Q: The target is the virulence factor MviM homolog from Enterobacterales.

Target sequence: MSKLRIGVVGLGGIAQKAYLPILSQAVDWQLVGGFSPNQQKAQPVCDSYRMPYFSRLDSLAQQCDAVFVHSSTASHFQVVGELLAQGVHVYVDKPLAETLDQGEQLIELAAKQGVALMVGFNRRFAPLYRQLKQQMQLPASIRMDKHRANSVGPKDLRFNLAG

Starting minibinder: QRRDVDVFLVRLLELDPRTGRLQVVREIEVVRPPDPARRNRAYIGAILRIIARAHPGRIPLFVELEVVRR

The predicted pose of the binder on its target:
Amino acid sequence: MSKLRIGVVGLGGIAQKAYLPILSQAVDWQLVGGFSPNQQKAQPVCDSYRMPYFSRLDSLAQQCDAVFVHSSTASHFQVVGELLAQGVHVYVDKPLAETLDQGEQLIELAAKQGVALMVGFNRRFAPLYRQLKQQMQLPASIRMDKHRANSVGPKDLRFNLAG
Amino acid sequence: QRRDVDVFLVRLLELDPRTGRLQVVREIEVVRPPDPARRNRAYIGAILRIIARAHPGRIPLFVELEVVRR
């Protein structure tokens, strides 16, 4: 019975205070390693949790069943999108993305890849949780015509923006 | 009736291709300990259990967590 392979993207305060202390004490999972763009800041964090630093996101993703994303909101669309496209389960700090259109594209990509996309909520933002829940359930029908030869990629798919 | 226990209410959602909306397909309650360290362990543990139980064709698309008082 193989253990889940878990990676971490974003190694700042949230990861160090709330997630890495728990993830690093794994019995039923394996903490594979961490990635962030700034190696100088990331390497000491990885060393303190006795996990490898990965210099490339794709290299980390190839070693993981799931990745916890604690990087800046501005990075979420690119980072989460790349992980989902590689068939990796993603947990990401709220908000999922900077715009509703980006969030909708990530949700569709997760569905196409058959992987879980999990958005975490911080207690400090509990009042906003109900507002985000309403916004994530778009009333407009999304029509997805079948495309031949899979010529449409995630960047070519558009959902209506709530606005 | 009196309930003084916080829980994480974990909602599993799928995208309904007919409506384009996320629909709740399952709810799970996880007792939320008052201690911050145990609280984080319970929360992260719930996430990891969801991942571990993911199966082809039954993988939750989206997970929401809410703190509620019972």
């Amino acid at each position: 019975m193989s253990k889940l392979r878990i990676g971490v993207v974003g190694l700042g305060g949230i990861a160090q205070k709330a997630y890495l202390p728990i993830l690093s004490q794994a019995v039923d999972w394996q903490l594979v390693g961490g990635f962030s763009p700034n190696q100088q800041k990331a390497q000491p964090v990885c060393d303190s949790y006795r996990m490898p630093y990965f210099s490339r996101l794709d290299s980390l993703a190839q070693q993981c069943d799931a990745v916890f994303v604690h990087s800046s909101t501005a990075s979420h669309f690119q980072v989460v999108g790349e992980l989902l496209a590689q068939g990796v389960h993603v947990y990401v700090d709220k908000p999922l993305a900077e715009t509703l259109d980006q969030g909708e594209q990530l949700i569709e990509l997760a569905a196409k890849q058959g992987v879980a996309l999990m958005v975490g909520f911080n207690r400090r933002f509990a009042p906003l949780y109900r507002q985000l829940k309403q916004q994530m359930q778009l009333p407009a029908s999304i029509r997805m015509d079948k495309h031949r030869a899979n010529s449409v990629g995630p960047k070519d798919l558009r959902f209506n923006l709530a606005g | 009736q009196r309930r003084d226990v916080d829980v994480f209410l974990v909602r599993l959602l799928e995208l309904d291709p007919r409506t384009g909306r996320l629909q709740v397909v399952r709810e799970i309650e996880v007792v939320r300990p008052p201690d911050p360290a145990r609280r984080n362990r319970a929360y992260i543990g719930a996430i990891l259990r969801i991942i571990a139980r993911a199966h082809p064709g039954r993988i939750p698309l989206f997970v929401e967590l809410e703190v509620v008082r019972r």

All structures and binding outcomes here are computed predictions, not measurements.

What happens with tryptophan in place of the binder's Leu22?

A: Predicted binding is reduced. Both side chains rest against target Ile107, so the larger ring finds no new partner, and the binder shifts. Leu22 stays.

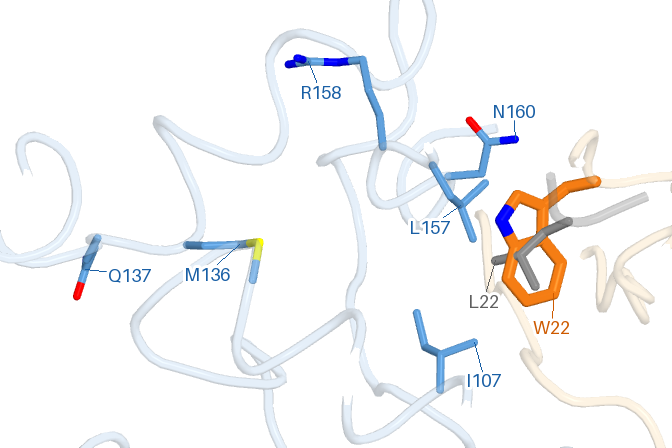
Tryptophan (orange) in place of Leu22 (gray), with target residues in blue, including Ile107 and Met136. In every panel, a dashed line is a polar contact in that particular model; the text counts only contacts that most of the models share.

Q: And isoleucine in place of binder Leu65?

A: Computed binding goes up, making this variant the running best. Either side chain only grazes target Val119 and Phe121, so local contacts don't explain the gain. As the binder resettles, its Leu48 reaches target Leu23 and its His55 hydrogen-bonds to target Asp65, while its Ile59 and Leu61 lose some contacts.

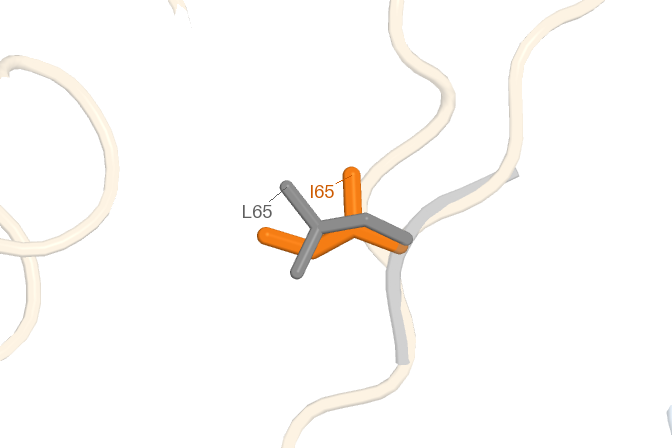
Isoleucine in place of Leu65, with the earlier binder overlaid on the new pose.

Q: What about alanine in place of Ile47, in the binder's helix?

A: Predicted binding is reduced. Isoleucine lies against target Phe68, Tyr91 and Met118, whereas alanine loses Phe68. A methyl group is probably too small to fill this hydrophobic patch.

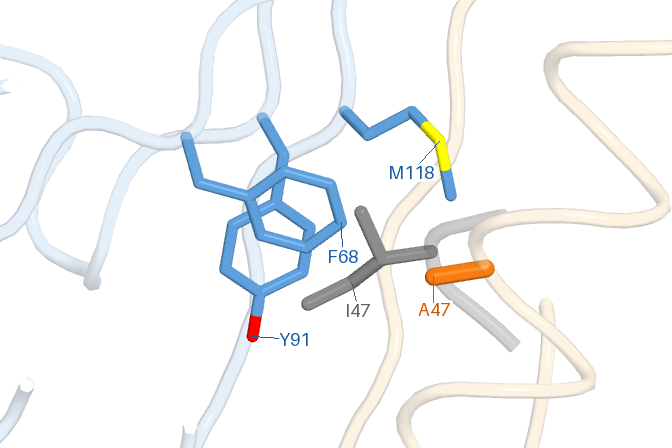
Alanine in place of Ile47, beside target Phe68, Tyr91 and Met118.

Q: How does tyrosine in place of binder Arg21 fare?

A: Computed binding goes down. The edit removes a positive charge near target Arg143, but tyrosine merely brushes target Ser141, and binder His55 loses target Leu4 and Asp65. Those losses may outweigh any relief from repulsion.

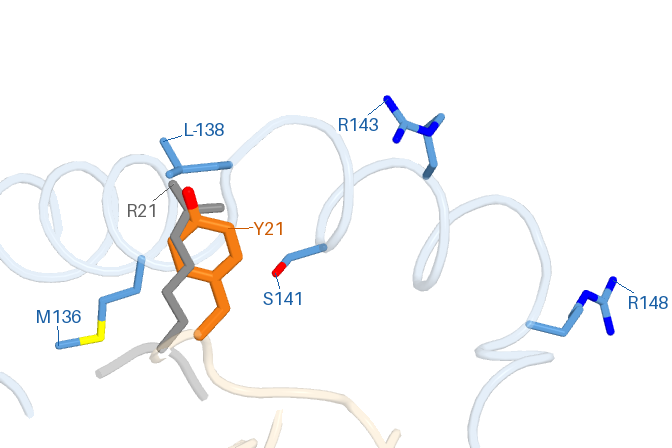
Tyrosine in place of Arg21, with target Ser141 and Arg143.

Q: What does threonine in place of binder Leu61 do?

A: Predicted binding is improved, and the edit joins Ile65 in the running best. The backbone hydrogen bond to target Leu117 persists, and threonine adds contact with target Ile107, Ala110 and Ala111. Binder Ile59 also regains target Gly114 and Val115, although binder His55 loses its hydrogen bond. A compact, beta-branched residue suits a strand and may fit more snugly here.

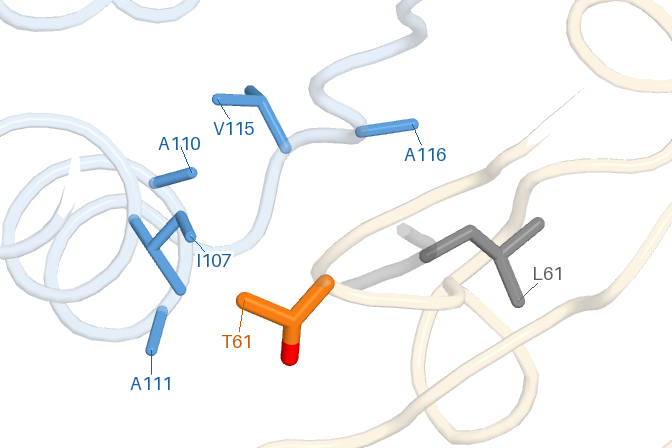
Threonine in place of Leu61, beside target Ile107, Ala110 and Ala111.

Q: And valine in place of the binder's neighboring Phe62?

A: This variant has reduced predicted binding. The ring spans target Ile107, Leu117 and Val119, while valine reaches only Ile107, suggesting that this nonpolar surface needs a large side chain.

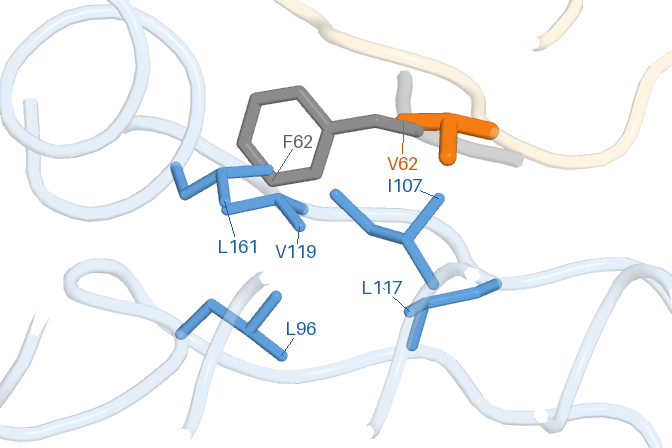
Valine in place of Phe62, with target Ile107, Leu117 and Val119.

Q: What follows from valine in place of binder Arg49?

A: Computed binding goes down sharply. Arginine has no stable target partner, and valine meets target Leu157 and Phe159, so the contacts don't account for the drop. Valine's low preference for helices may contribute.

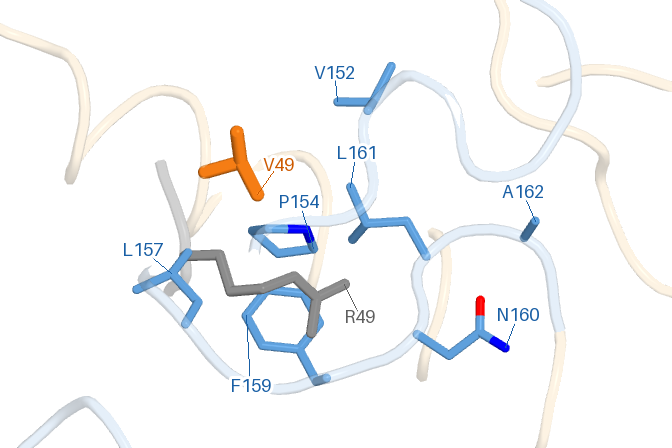
Valine in place of Arg49, near target Leu157 and Phe159.

Q: How about aspartate in place of binder Glu64?

A: Predicted binding is reduced. Glutamate leans on target Phe121, but aspartate only skims target Lys94 and Val119. Since the charge is the same, the shorter reach is a likely cause.

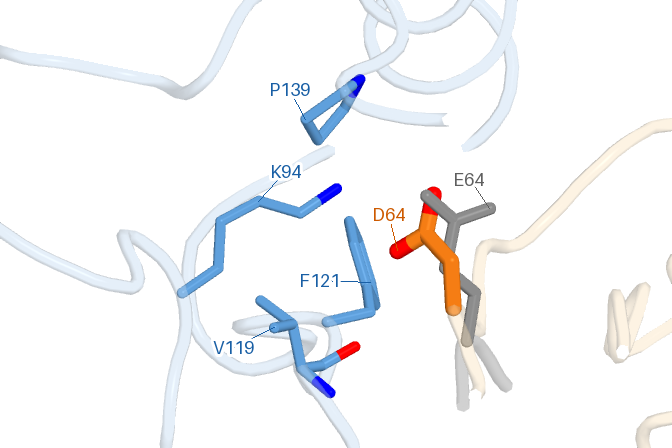
Aspartate in place of Glu64, with target Lys94, Val119 and Phe121.

Q: And tryptophan in place of binder Asn40?

A: Predicted binding is greatly reduced. Asparagine lightly touches target Ala18 and Ile22, while tryptophan presses against target Ala18 and Tyr19. However, binder Arg41 loses target Ile22, and binder Ile59 loses target Gly114 and Val115. The bulky ring seems to gain local contact by displacing the binder.

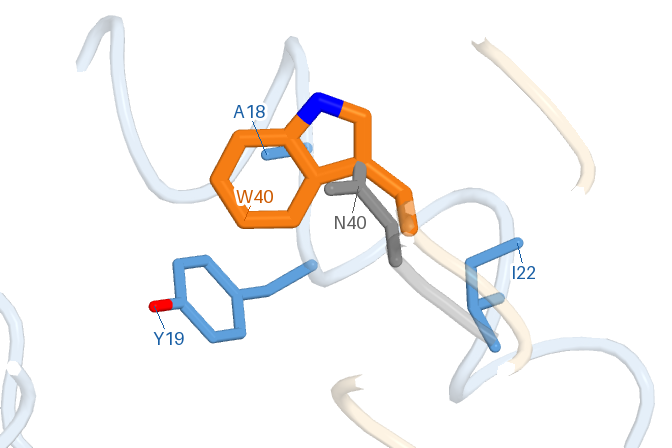
Tryptophan in place of Asn40, beside target Ala18, Tyr19 and Ile22.

Q: What comes of tyrosine in place of binder Ile51?

A: Computed binding goes down steeply. Tyrosine keeps isoleucine's contacts with target Leu4, Ala66 and Met118, adds target His89 and Tyr91, and hydrogen-bonds to the target backbone at Val90 and Tyr91. These gains don't explain the result, though crowding or the cost of burying a hydroxyl might.

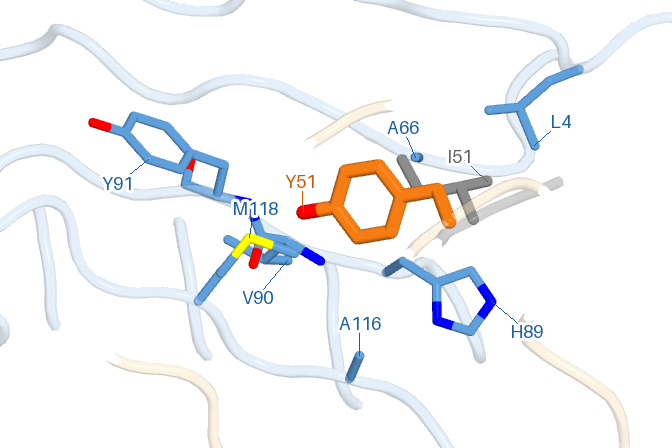
Tyrosine in place of Ile51, among target Leu4, Ala66, His89, Tyr91 and Met118.

Q: What about glutamate in place of binder Val63?

A: It leaves predicted binding greatly reduced. Valine touches target Met118 and forms backbone hydrogen bonds with target Leu117 and Val119, whereas glutamate holds no lasting contact. A charge in this nonpolar setting probably disrupts the pairing of binder and target strands.

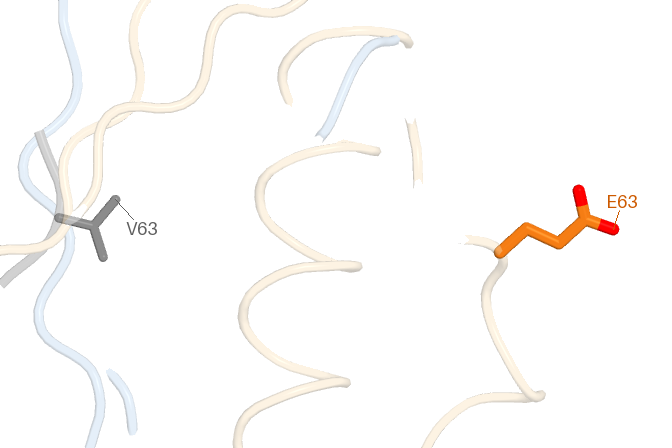
Glutamate in place of Val63, with the earlier binder overlaid on the new pose.

Q: And arginine in place of binder Gln23?

A: Computed binding goes up, so the running best now carries Arg23 too. Neither residue contacts the target consistently, which suggests an indirect effect. In the shifted pose, binder Asn40, Tyr43 and Ile59 gain contact with target Ala18, Gly120 and His89, respectively.

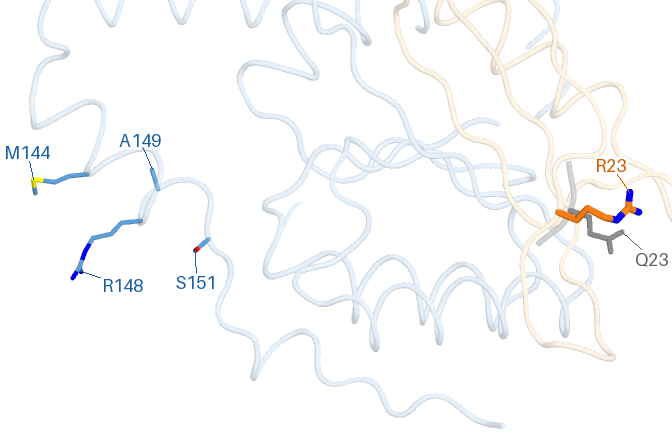
Arginine in place of Gln23, with target Met144, Arg148 and Ser151.

Q: How does alanine in place of binder Arg32 fare?

A: Predicted binding is much reduced. This loop arginine grazes target Asn122 and Arg124, and alanine has no regular partner. Binder Asn40 also loses target Ala18, and binder Tyr43 loses target Tyr19 and Gly120, so the loop may help position the helix.

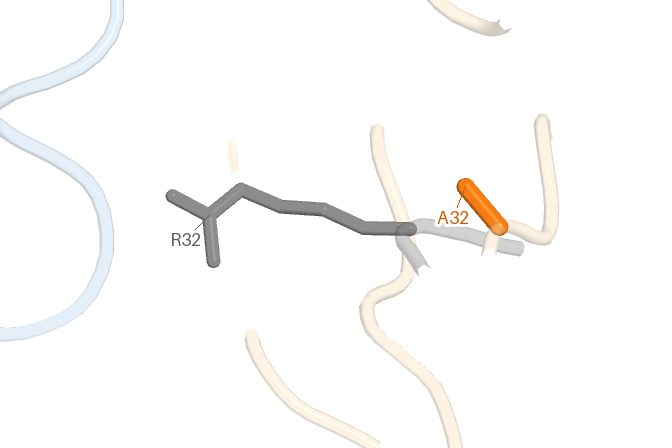
Alanine in place of Arg32, with the earlier binder superimposed on the new pose.

Q: What does glutamate in place of binder Arg69 do?

A: Computed binding goes far down. Arginine sits near the similarly charged target Arg124, yet reversing the charge yields no stable salt bridge. Binder Asn40 and Tyr43 lose target Ala18 and Gly120, which may contribute.

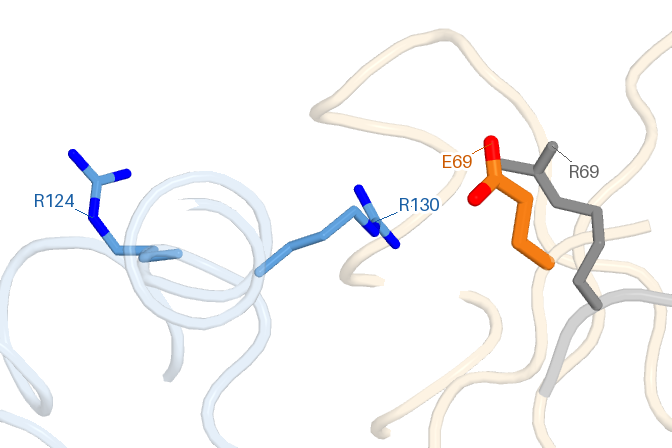
Glutamate in place of Arg69, with target Arg124 and Arg130.

Q: And valine in place of binder Phe62, now with Arg23 present?

A: Predicted binding is reduced again, this time greatly. Here the ring covers target Leu96 as well as Ile107, Leu117 and Val119, and valine retains only Ile107. Giving up broader coverage may explain the larger penalty.

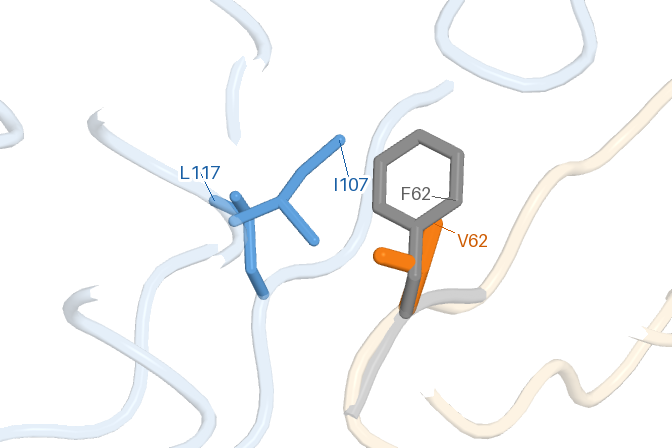
Valine in place of Phe62, with the earlier binder overlaid, beside target Ile107 and Leu117.

Q: What about valine in place of binder Leu48?

A: Computed binding goes down sharply. Valine preserves leucine's contacts with target Ile6 and Trp29 but misses target Phe68. As at binder position 47, reaching that ring appears to matter.

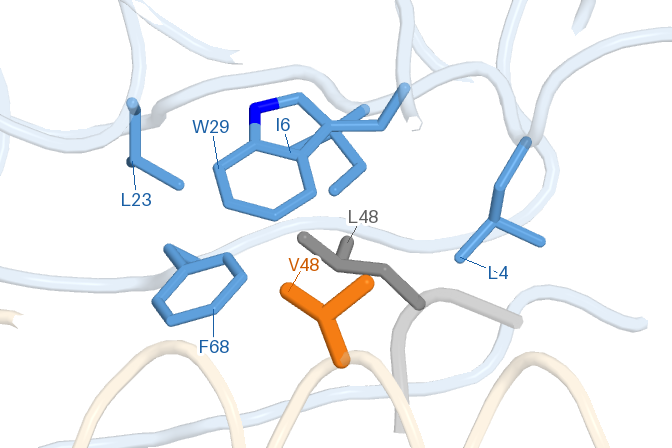
Valine in place of Leu48, among target Ile6, Trp29 and Phe68.

Q: How about isoleucine in place of binder Val5?

A: Predicted binding is greatly reduced. Neither residue engages the target steadily, so direct contacts offer no explanation. The binder shifts, with its Tyr43 leaving target Gly120 and its Ile51 taking over target His89 from its Ile59.

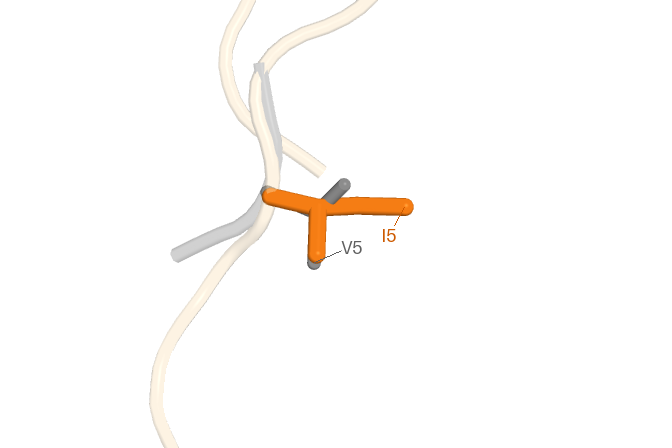
Isoleucine in place of Val5, with the earlier binder overlaid on the new pose.

Q: And isoleucine in place of binder Glu27?

A: Computed binding goes down a long way. This strand position has no persistent target contact before or after. Binder Tyr43 again loses target Gly120, but the cause of so large a drop is unclear.

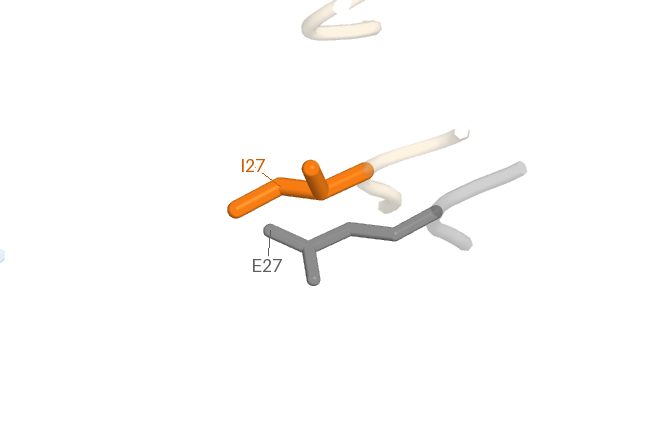
Isoleucine in place of Glu27, with no target residue near enough to show.

Q: What happens with glycine in place of binder Arg3?

A: Predicted binding is strongly reduced. Neither residue has a stable target partner, and binder Tyr43 slips off target Gly120. Glycine might loosen this end of the binder, though the contacts don't establish that.

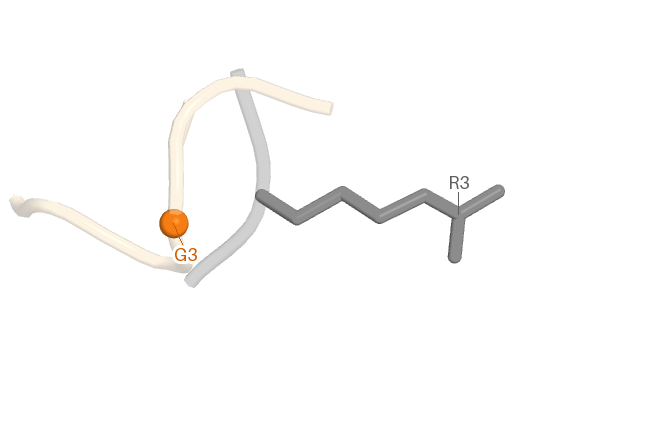
Glycine in place of Arg3, with the earlier binder superimposed on the new pose.

Q: Which design is best overall?

A: It is the variant with isoleucine in place of Leu65, threonine in place of Leu61 and arginine in place of Gln23. Its predicted binding is greatly improved over the start, and its interface is modelled with confidence.

Final sequence: QRRDVDVFLVRLLELDPRTGRLRVVREIEVVRPPDPARRNRAYIGAILRIIARAHPGRIPTFVEIEVVRR

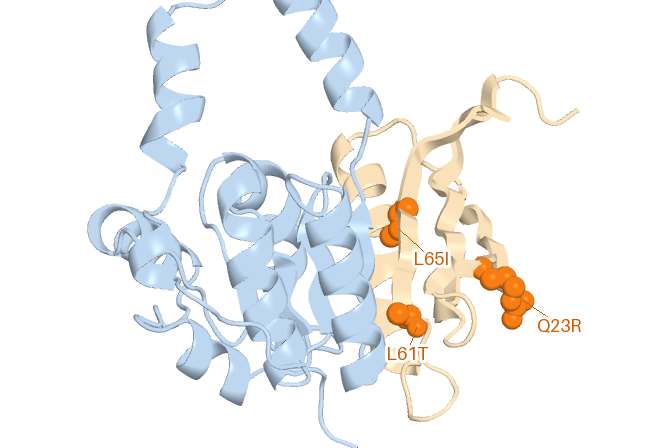
The whole final complex, with the target pale blue, the binder pale orange and the changed side chains as orange spheres.

Q: What does this target want from a binder?

A: The predictions favor a paired strand beside a hydrophobic helix face. Along the binder's strand, Thr61, Val63 and Ile65 make backbone hydrogen bonds to the target strand at Leu117 and Val119, and uncharged, beta-branched side chains suit them. Binder Phe62 supplies a large ring over target Leu96, Ile107, Leu117 and Val119, while binder Ile59 covers the target loop from Gly114 to Ala116.

On the binder's helix, Ile44, Ile47 and Leu48 gather around target Phe68, and positions 47 and 48 appear to need nonpolar side chains long enough to reach it. Binder Tyr43 hydrogen-bonds to target Tyr91 and the backbone of target Phe121, and binder Ile51 fits against target Leu4, Ala66 and Met118.

The predictions disfavor bulky aromatics at binder positions 40 and 51, shorter side chains at 47, 48, 62 and 64, and a negative charge at 63. They also favor Arg23 and keeping the binder's Arg3, Val5, Glu27, Arg32 and Arg49, despite little direct contact. Neither extra contacts nor removing a like charge, as at binder Arg21 and Arg69, reliably improves computed binding.